# Nanobody variants against a Bacillota glucosaminidase-like domain

The target is a Bacillota protein containing a mannosyl-glycoprotein endo-beta-N-acetylglucosamidase-like domain.

Target sequence: MEVNQYFYSLAKISAQKAAENGVHVDPKFIYTQWYIETGGFTSQLQATHHNLGGVTASDGSWRHFTDFIDFANYFGNYLTYYREDGMTNATSLYSYINALYNGGYFTADFNSYYGSVLQVFNTINF

Starting nanobody (VHH): QWQLVESGGGLVQAGGSLRLSCTASGFTYKIDLMGWYRQTAGNEREWVALITSRGLTVYADSVKGRFTISRDNAKNTVYLQMNSLKPEDTAVYYCTAVAVDSYGRATEYWGQGTPVTVSS

This is the structural model for those sequences.
């Protein structure tokens, strides 16, 4: 599967923003997470909110972003929220997804979610 | 019709500098991202530097500290200042632009490429 260069470029922006705050993650992990969350960059939430990550506002509603650049910048800072959950040293896909799980990003079964993400990750030609 | 017009390539000695430019014109939708990839014979295109319409920049590790990307939004022009050039920087450099339609669909556009040769 060929990588979508635009969304992969946005994942690089998110990774750089996280790194400016001491959180070092591979943009390939971010891209794969967004791919899963958007059903391959086709979701209604993507189209209406520019929200690639299913991020909620404080009232529980889906967070709205002005454009995908705004989202990517926000998401880099958002990852630093998981610093205490293992995100700071998340140097593998497993550790990245584990930090998200520890911080409550998803409540689905860990092995099911991780298995789906891993399968997609292994099919992408970065 | 759209165009990406590249300039500034050429032959330079190691340790030297070049400045590439790329001007975008004729696009119907807003250009969200511009930047540069490079390619050597027999290899895939390699990301070099990207800049968003909001001025956020990212660089490949191999060029950090040596290359600087900048953008003139009024002219829809992106620049790549390449300093401390090494023979390993020898490649065809491609300008890229991404436009996003009202449905959030991104389309990638590529320039013709401009050759850069860094001699030892």
């Amino acid at each position: 599967m060929e990588v979508n260069q635009y969304f992969y470029s946005l994942a690089k922006i998110s990774a750089q923003k996280a790194a400016e705050n001491g959180v070092h993650v591979d943009p390939k992990f971010i891209y794969t997470q967004w791919y899963i969350e958007t059903g391959g960059f086709t979701s209604q939430l993507q189209a209406t909110h520019h929200n690639l990550g299913g991020v909620t506002a404080s009232d529980g509603s889906w967070r709205h972003f002005t454009d995908f650049i705004d989202f990517a910048n926000y998401f880099g800072n958002y990852l630093t929220y998981y610093r205490e959950d293992g995100m700071t040293n998340a140097t593998s896909l497993y550790s990245y997804i584990n930090a998200l799980y520890n911080g409550g990003y998803f409540t689905a079964d860990f092995n099911s979610y991780y298995g789906s993400v891993l399968q997609v990750f292994n099919t992408i030609n970065f | 019709q759209w165009q990406l017009v590249e300039s500034g390539g050429g032959l330079v000695q190691a340790g030297g500098s070049l400045r590439l430019s790329c001007t975008a014109s004729g696009f119907t939708y807003k250009i969200d991202l511009m930047g540069w990839y490079r390619q050597t014979a027999g290899n895939e295109r390699e990301w070099v530097a990207l800049i968003t319409s909001r001025g956020l920049t990212v660089y490949a590790d191999s060029v950090k500290g040596r290359f600087t990307i900048s953008r003139d939004n009024a002219k829809n022009t992106v620049y790549l200042q390449m300093n401390s050039l090494k023979p390993e920087d020898t490649a065809v450099y491609y300008c890229t632009a991404v436009a996003v339609d009202s449905y959030g669909r991104a389309t990638e556009y590529w320039g013709q490429g401009t050759p850069v040769t860094v001699s030892s």

The target's site is mostly helical, with hydrophobic Tyr6, Phe7, Ile13, Phe68 and Ile69 alongside polar Gln5, Ser9 and Gln16 and an acidic loop residue, Asp67. Numbering is sequential along each chain, not an antibody scheme.

All structures and effects on binding are computed predictions, not measurements. Each trial mutates the best binder so far, called the incumbent, which stays unless the variant outranks it.

## Trial 1

Problem: What happens to predicted affinity on mutating lysine 30 to asparagine and threonine 52 to methionine?

Solution: It falls. Binder Lys30 grazes target Asp67, and binder Thr52 rests against target Ile13 and Ile69. The variant cannot be placed reliably, so the cause is unclear.

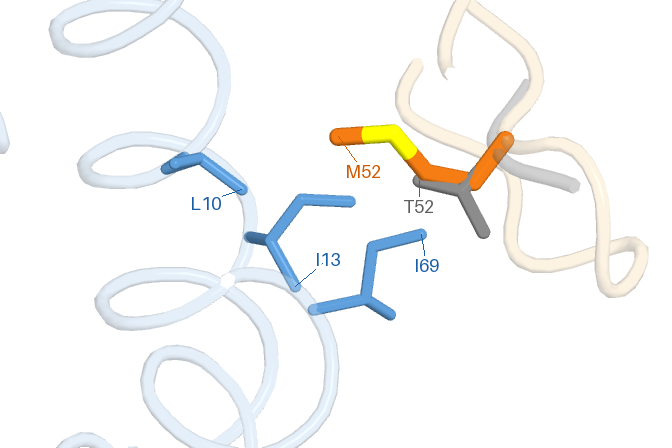
Threonine 52 (gray) to methionine (orange), with target Leu10, Ile13 and Ile69 (blue). In every panel, a dashed line is a polar contact in that particular model; only those that persist from model to model count as bonds in the text.

## Trial 2

Problem: Is the arginine 54 to leucine variant a poorer binder than the incumbent?

Solution: Yes, it is predicted to be far poorer. Arginine forms a salt bridge with target Asp67 and touches Ile69. The variant has no dependable pose, perhaps because leucine cannot pair with that charge.

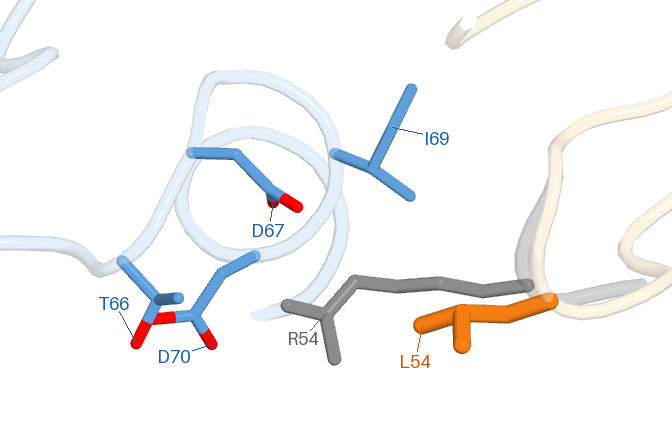
Arginine 54 to leucine, with target Asp67 and Ile69.

## Trial 3

Problem: Does mutating threonine 52 to valine and alanine 106 to valine improve binding?

Solution: No, predicted binding is much worse. The threonine meets target Ile13 and Ile69, and the alanine meets target Tyr6. The new pose is uncertain, and neither valine can be blamed alone.

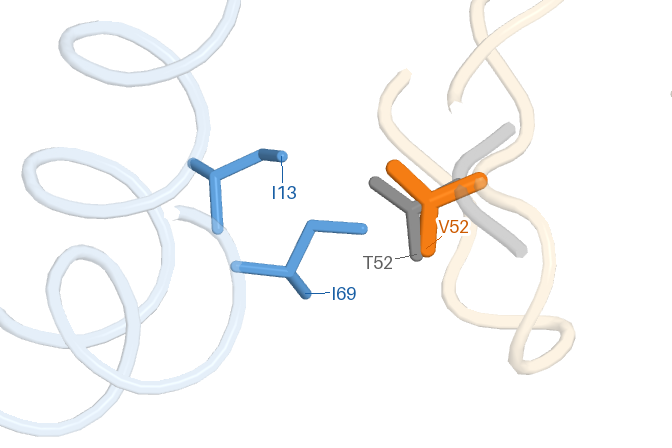
Threonine 52 to valine, with target Ile13 and Ile69.

## Trial 4

Problem: What happens to predicted affinity on mutating alanine 106 to proline?

Solution: It rises sharply, and this variant becomes the incumbent. In CDR3, proline keeps alanine's contact with target Tyr6 and adds Phe7, although binder Leu50 leaves target Ser9. Its ring probably suits the aromatic pair and may stiffen the loop.

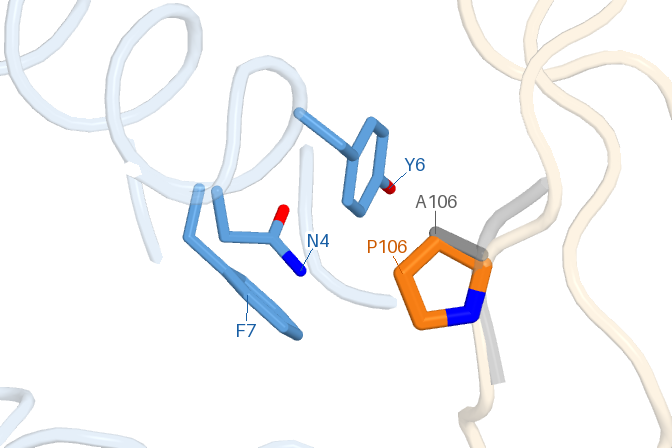
Alanine 106 to proline, with target Tyr6 and Phe7.

## Trial 5

Problem: Is the lysine 30 to aspartate variant a poorer binder?

Solution: No, it is modelled as about equivalent, and the incumbent stays. This CDR1 lysine now forms a salt bridge with target Asp67, while aspartate makes no lasting contact, so that bridge seems dispensable.

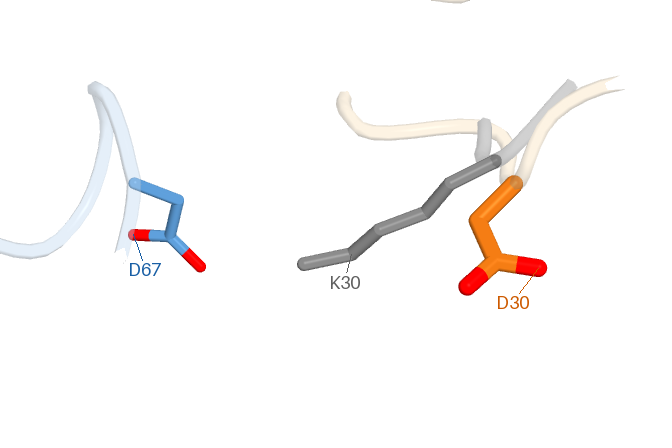
Lysine 30 to aspartate, with target Asp67.

## Trial 6

Problem: Does mutating valine 98 to glutamate and tyrosine 103 to glycine improve binding?

Solution: No, computed binding is far worse. Glutamate lies against target Tyr6 as valine does, and glycine loses a faint touch on target Ala47. Burying a charge or loosening CDR3 could be responsible.

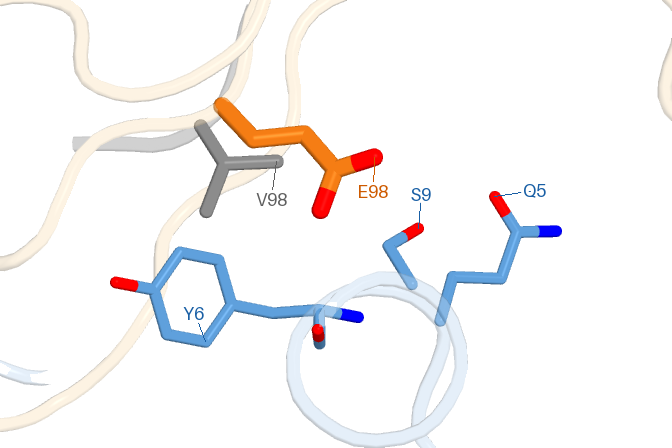
Valine 98 to glutamate, with target Gln5, Tyr6 and Ser9.

## Trial 7

Problem: What happens to predicted affinity on mutating leucine 33 to methionine and alanine 99 to threonine?

Solution: It rises, and both mutations are carried forward. Methionine keeps leucine's contact with target Tyr6 and adds Ser9, while binder residue 99 has no steady contact in either form. Binder Leu50 gains target Ser9 and Ile13, and binder Leu56 loses target Asn73. Packing may be closer, but neither mutation is tested alone.

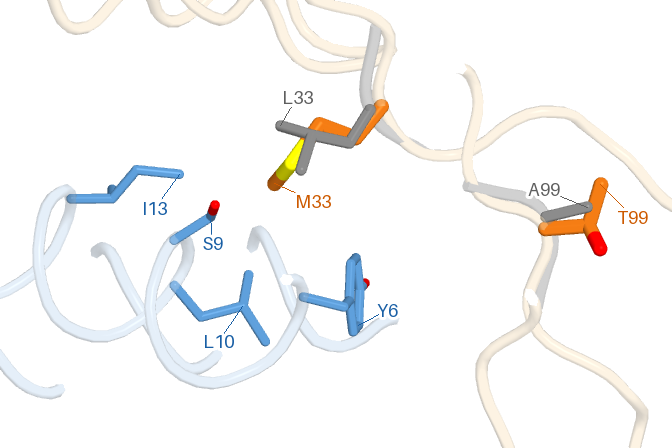
Leucine 33 to methionine and alanine 99 to threonine, with target Tyr6 and Ser9.

## Trial 8

Problem: Does mutating serine 102 to tyrosine and tyrosine 103 to leucine give a poorer binder?

Solution: No, predicted binding is similar, and neither is kept. Both CDR3 positions only brush target Ala47 before and after, suggesting a peripheral role.

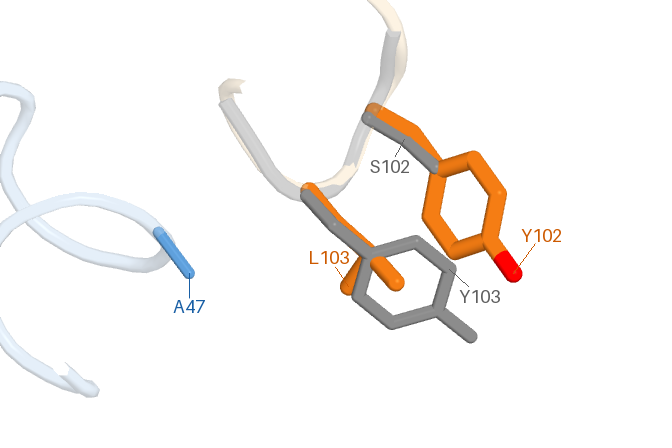
Serine 102 to tyrosine and tyrosine 103 to leucine, with target Ala47.

## Trial 9

Problem: Does mutating aspartate 32 to glutamate and leucine 50 to isoleucine improve binding?

Solution: No, modelled binding worsens. Aspartate hydrogen-bonds to target Tyr6 and lies against it and Ile69. The longer glutamate loses these contacts and approaches target Asp67, which probably repels it. Isoleucine retains target Ile13 but loses Ser9.

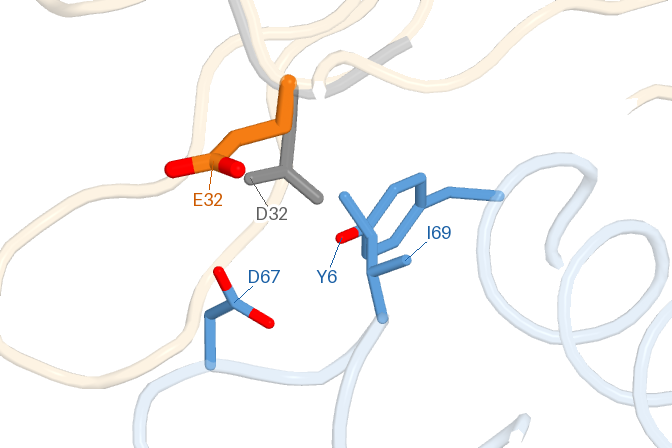
Aspartate 32 to glutamate, with target Tyr6, Asp67 and Ile69.

## Trial 10

Problem: What happens to predicted affinity on mutating methionine 33 to glutamate and arginine 54 to tyrosine?

Solution: It falls steeply. Glutamate stays on target Tyr6 and hydrogen-bonds to Ser9. Tyrosine trades arginine's salt bridge to target Asp67 for a hydrogen bond and touches Ile69 and Asp70, while binder Lys30 takes up the bridge. Contacts remain plentiful, so the cost may lie in partly burying glutamate or losing arginine's charge.

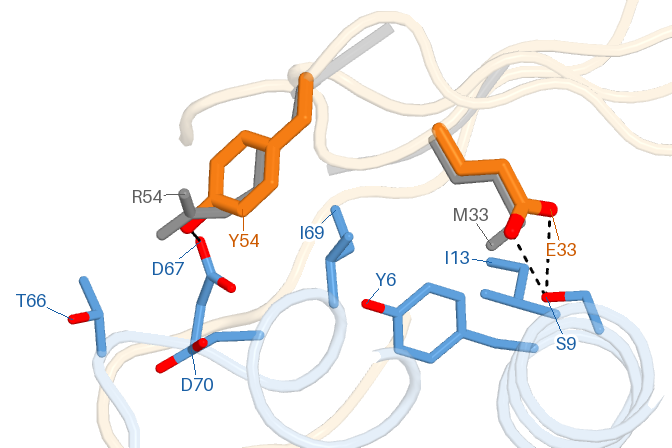
Methionine 33 to glutamate and arginine 54 to tyrosine, with target Tyr6, Ser9 and Asp67.

## Trial 11

Problem: Does mutating serine 53 to aspartate and tyrosine 103 to alanine give a poorer binder?

Solution: Yes, it is expected to be poorer. Serine skims target Ile69, whereas aspartate sits near target Asp67, suggesting repulsion. Alanine, like the tyrosine, stays marginal. Binder Tyr37 and Leu50 also lose contacts, though binder Lys30 gains a salt bridge.

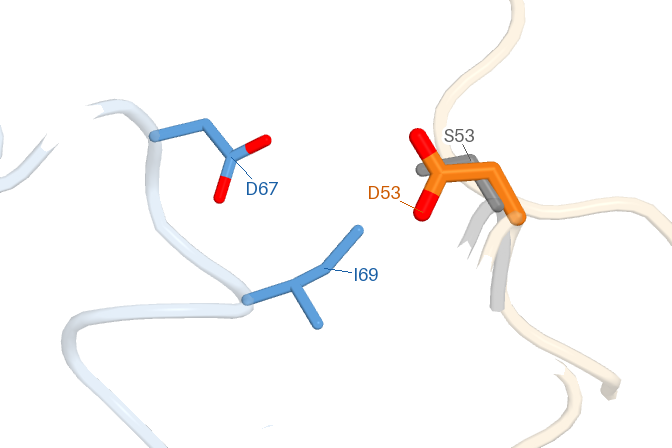
Serine 53 to aspartate, with target Asp67 and Ile69.

## Trial 12

Problem: Does mutating valine 58 to isoleucine improve binding?

Solution: No, the prediction is roughly neutral, and valine stays. This CDR2 position keeps target Ile13 and exchanges Gln16 for Ser9 and Lys12, while binder Leu50 loses target Ser9 and Ile13. The changes apparently cancel.

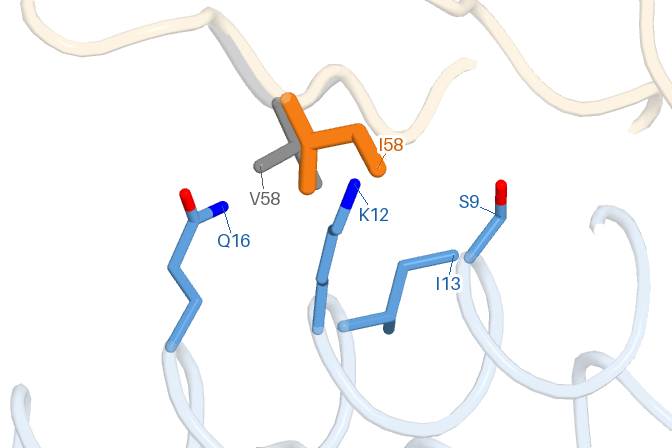
Valine 58 to isoleucine, with target Ser9, Lys12, Ile13 and Gln16.

## Trial 13

Problem: What happens to predicted affinity on mutating threonine 52 to tryptophan and proline 106 to tryptophan?

Solution: It drops greatly. The threonine sits against target Ile69, and the proline against target Tyr6 and Phe7. No trustworthy pose emerges, possibly because one or both tryptophans are too bulky.

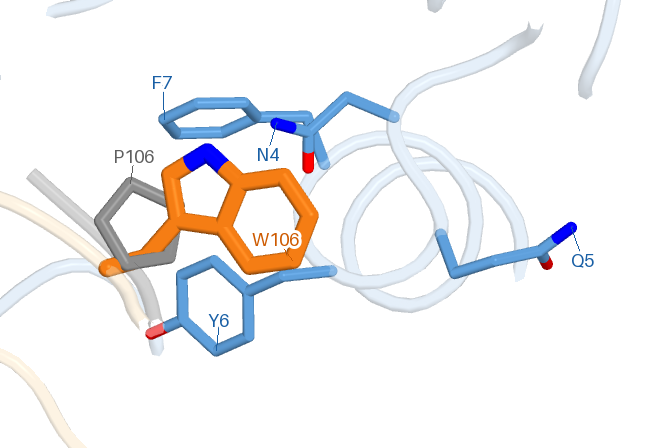
Proline 106 to tryptophan, overlaid on the incumbent's pose, with target Tyr6 and Phe7.

## Trial 14

Problem: Is the arginine 54 to aspartate variant a poorer binder?

Solution: Yes, far poorer as modelled. Aspartate loses the bridge to target Asp67 and only grazes Ile69 and Asn73. Binder Gly104 also loses its hydrogen bond to target Gln46. An acid probably suits this acidic patch badly.

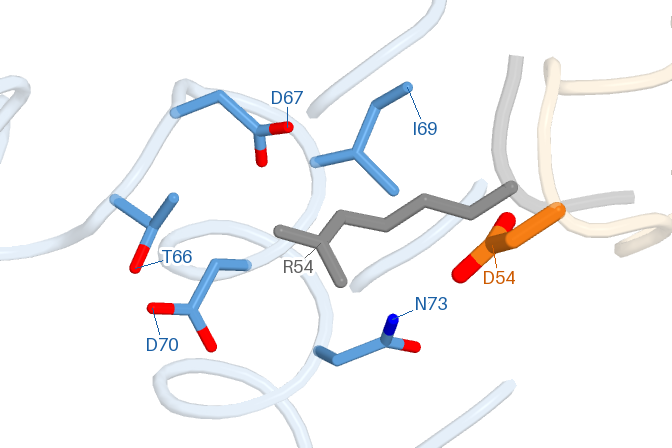
Arginine 54 to aspartate, with target Asp67, Ile69 and Asp70.

## Trial 15

Problem: Does mutating methionine 33 to asparagine and glycine 104 to tyrosine improve binding?

Solution: No, predicted binding is much weaker. Methionine covers target Tyr6 and Ser9, and glycine makes a backbone hydrogen bond with target Gln46. With the new pose unresolved, lost packing and a distorted CDR3 are only possibilities.

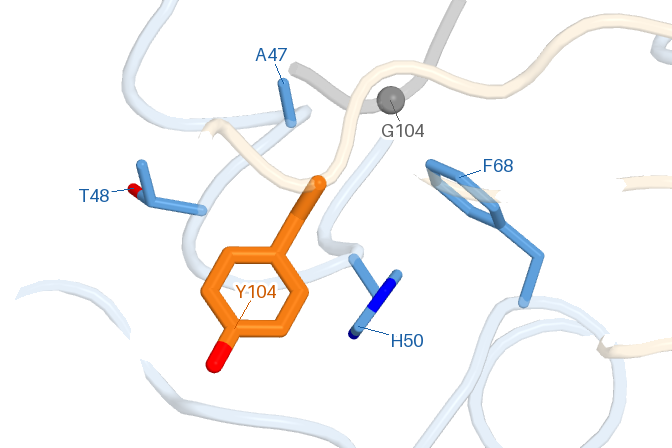
Glycine 104 to tyrosine, with target Ala47 and Phe68.

## Trial 16

Problem: What happens to predicted affinity on mutating arginine 54 to asparagine?

Solution: It falls. Asparagine gives up the bridge to target Asp67 and merely skims Ile69 and Asn73. Binder Lys30, Trp47 and Leu56 gain contacts while binder Tyr37 and Leu50 lose theirs, a rearrangement that seemingly fails to compensate.

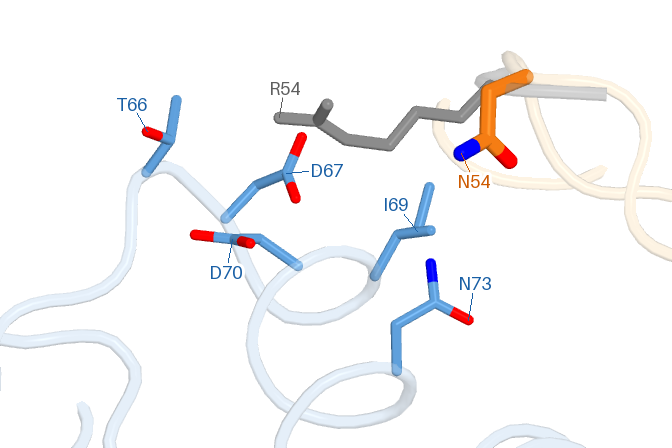
Arginine 54 to asparagine, with target Asp67, Ile69 and Asn73.

## Trial 17

Problem: Does mutating methionine 33 to isoleucine and valine 98 to methionine give a poorer binder?

Solution: No, it is predicted to bind better and becomes the incumbent. Both positions keep target Tyr6, with isoleucine releasing target Ser9 and the new methionine reaching target Gln5. Binder Thr52, Leu56 and Glu108 gain contacts, while binder Leu50 loses target Ile13. Together, the two hydrophobic residues may fit the tyrosine ring more snugly.

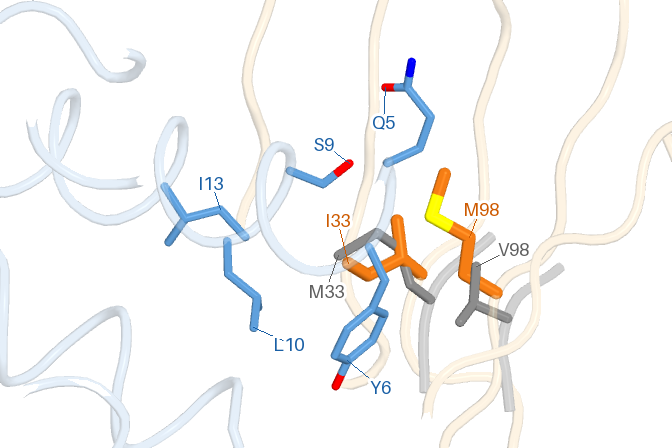
Methionine 33 to isoleucine and valine 98 to methionine, with target Gln5 and Tyr6.

## Trial 18

Problem: Does mutating threonine 52 to alanine and arginine 54 to serine improve binding?

Solution: No, the computed effect is about neutral, and neither is kept. Alanine retains target Ile69 but loses Ile13, and serine loses the bridge to target Asp67. Binder Leu56 and Thr57 also lose contacts. Binder Ile33 spreads onto target Ser9, Ile13 and Ile69, which may compensate.

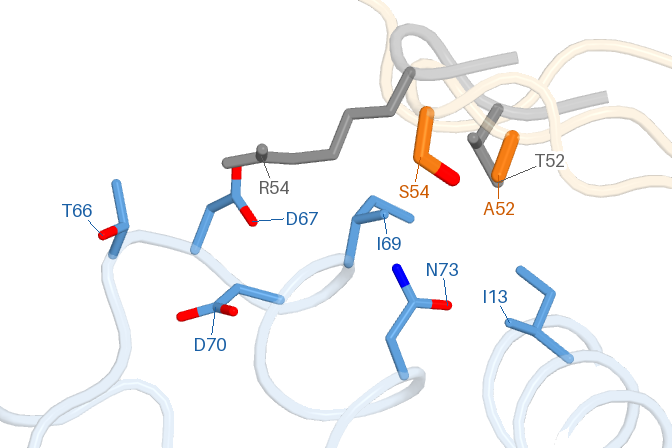
Threonine 52 to alanine and arginine 54 to serine, with target Ile13, Asp67 and Ile69.

## What the target wants

The top-ranked variant comes from trial 17 and differs from the start at Ile33, Met98, Thr99 and Pro106. It is predicted to bind far better, with a confidently modelled interface.

Final sequence: QWQLVESGGGLVQAGGSLRLSCTASGFTYKIDIMGWYRQTAGNEREWVALITSRGLTVYADSVKGRFTISRDNAKNTVYLQMNSLKPEDTAVYYCTAMTVDSYGRPTEYWGQGTPVTVSS

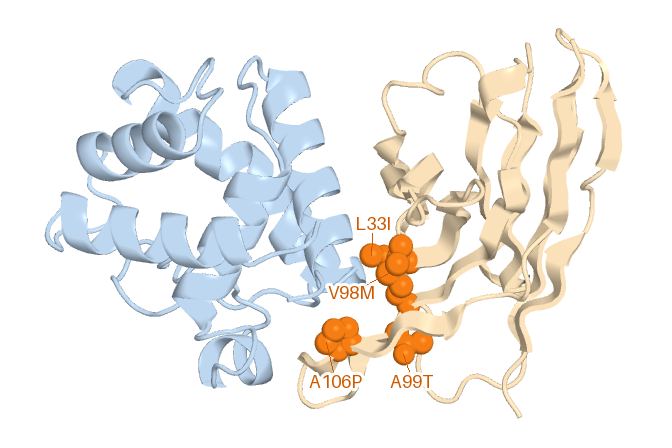
The final complex, with the target pale blue, the binder pale orange and side chains that differ from the start as orange spheres.

The predictions favor hydrophobic binder residues around target Tyr6: isoleucine at 33 together with methionine at 98 and, most clearly, proline at 106, which also reaches target Phe7. Binder Asp32, Tyr37, Thr57, Gly104 and Glu108 supply hydrogen bonds. A small residue at binder position 52 appears to suit target Ile69. Arginine at binder position 54 pairs with target Asp67 and outranks every single substitution tried, although serine is tolerated alongside alanine 52 in the final background.

The predictions disfavor acidic binder residues near target Asp67, at 54 and probably 53, and lengthening binder Asp32. Paired mutations also caution, less conclusively, against glutamate at binder positions 33 or 98, asparagine at 33, and bulky residues at 52, 104 or 106.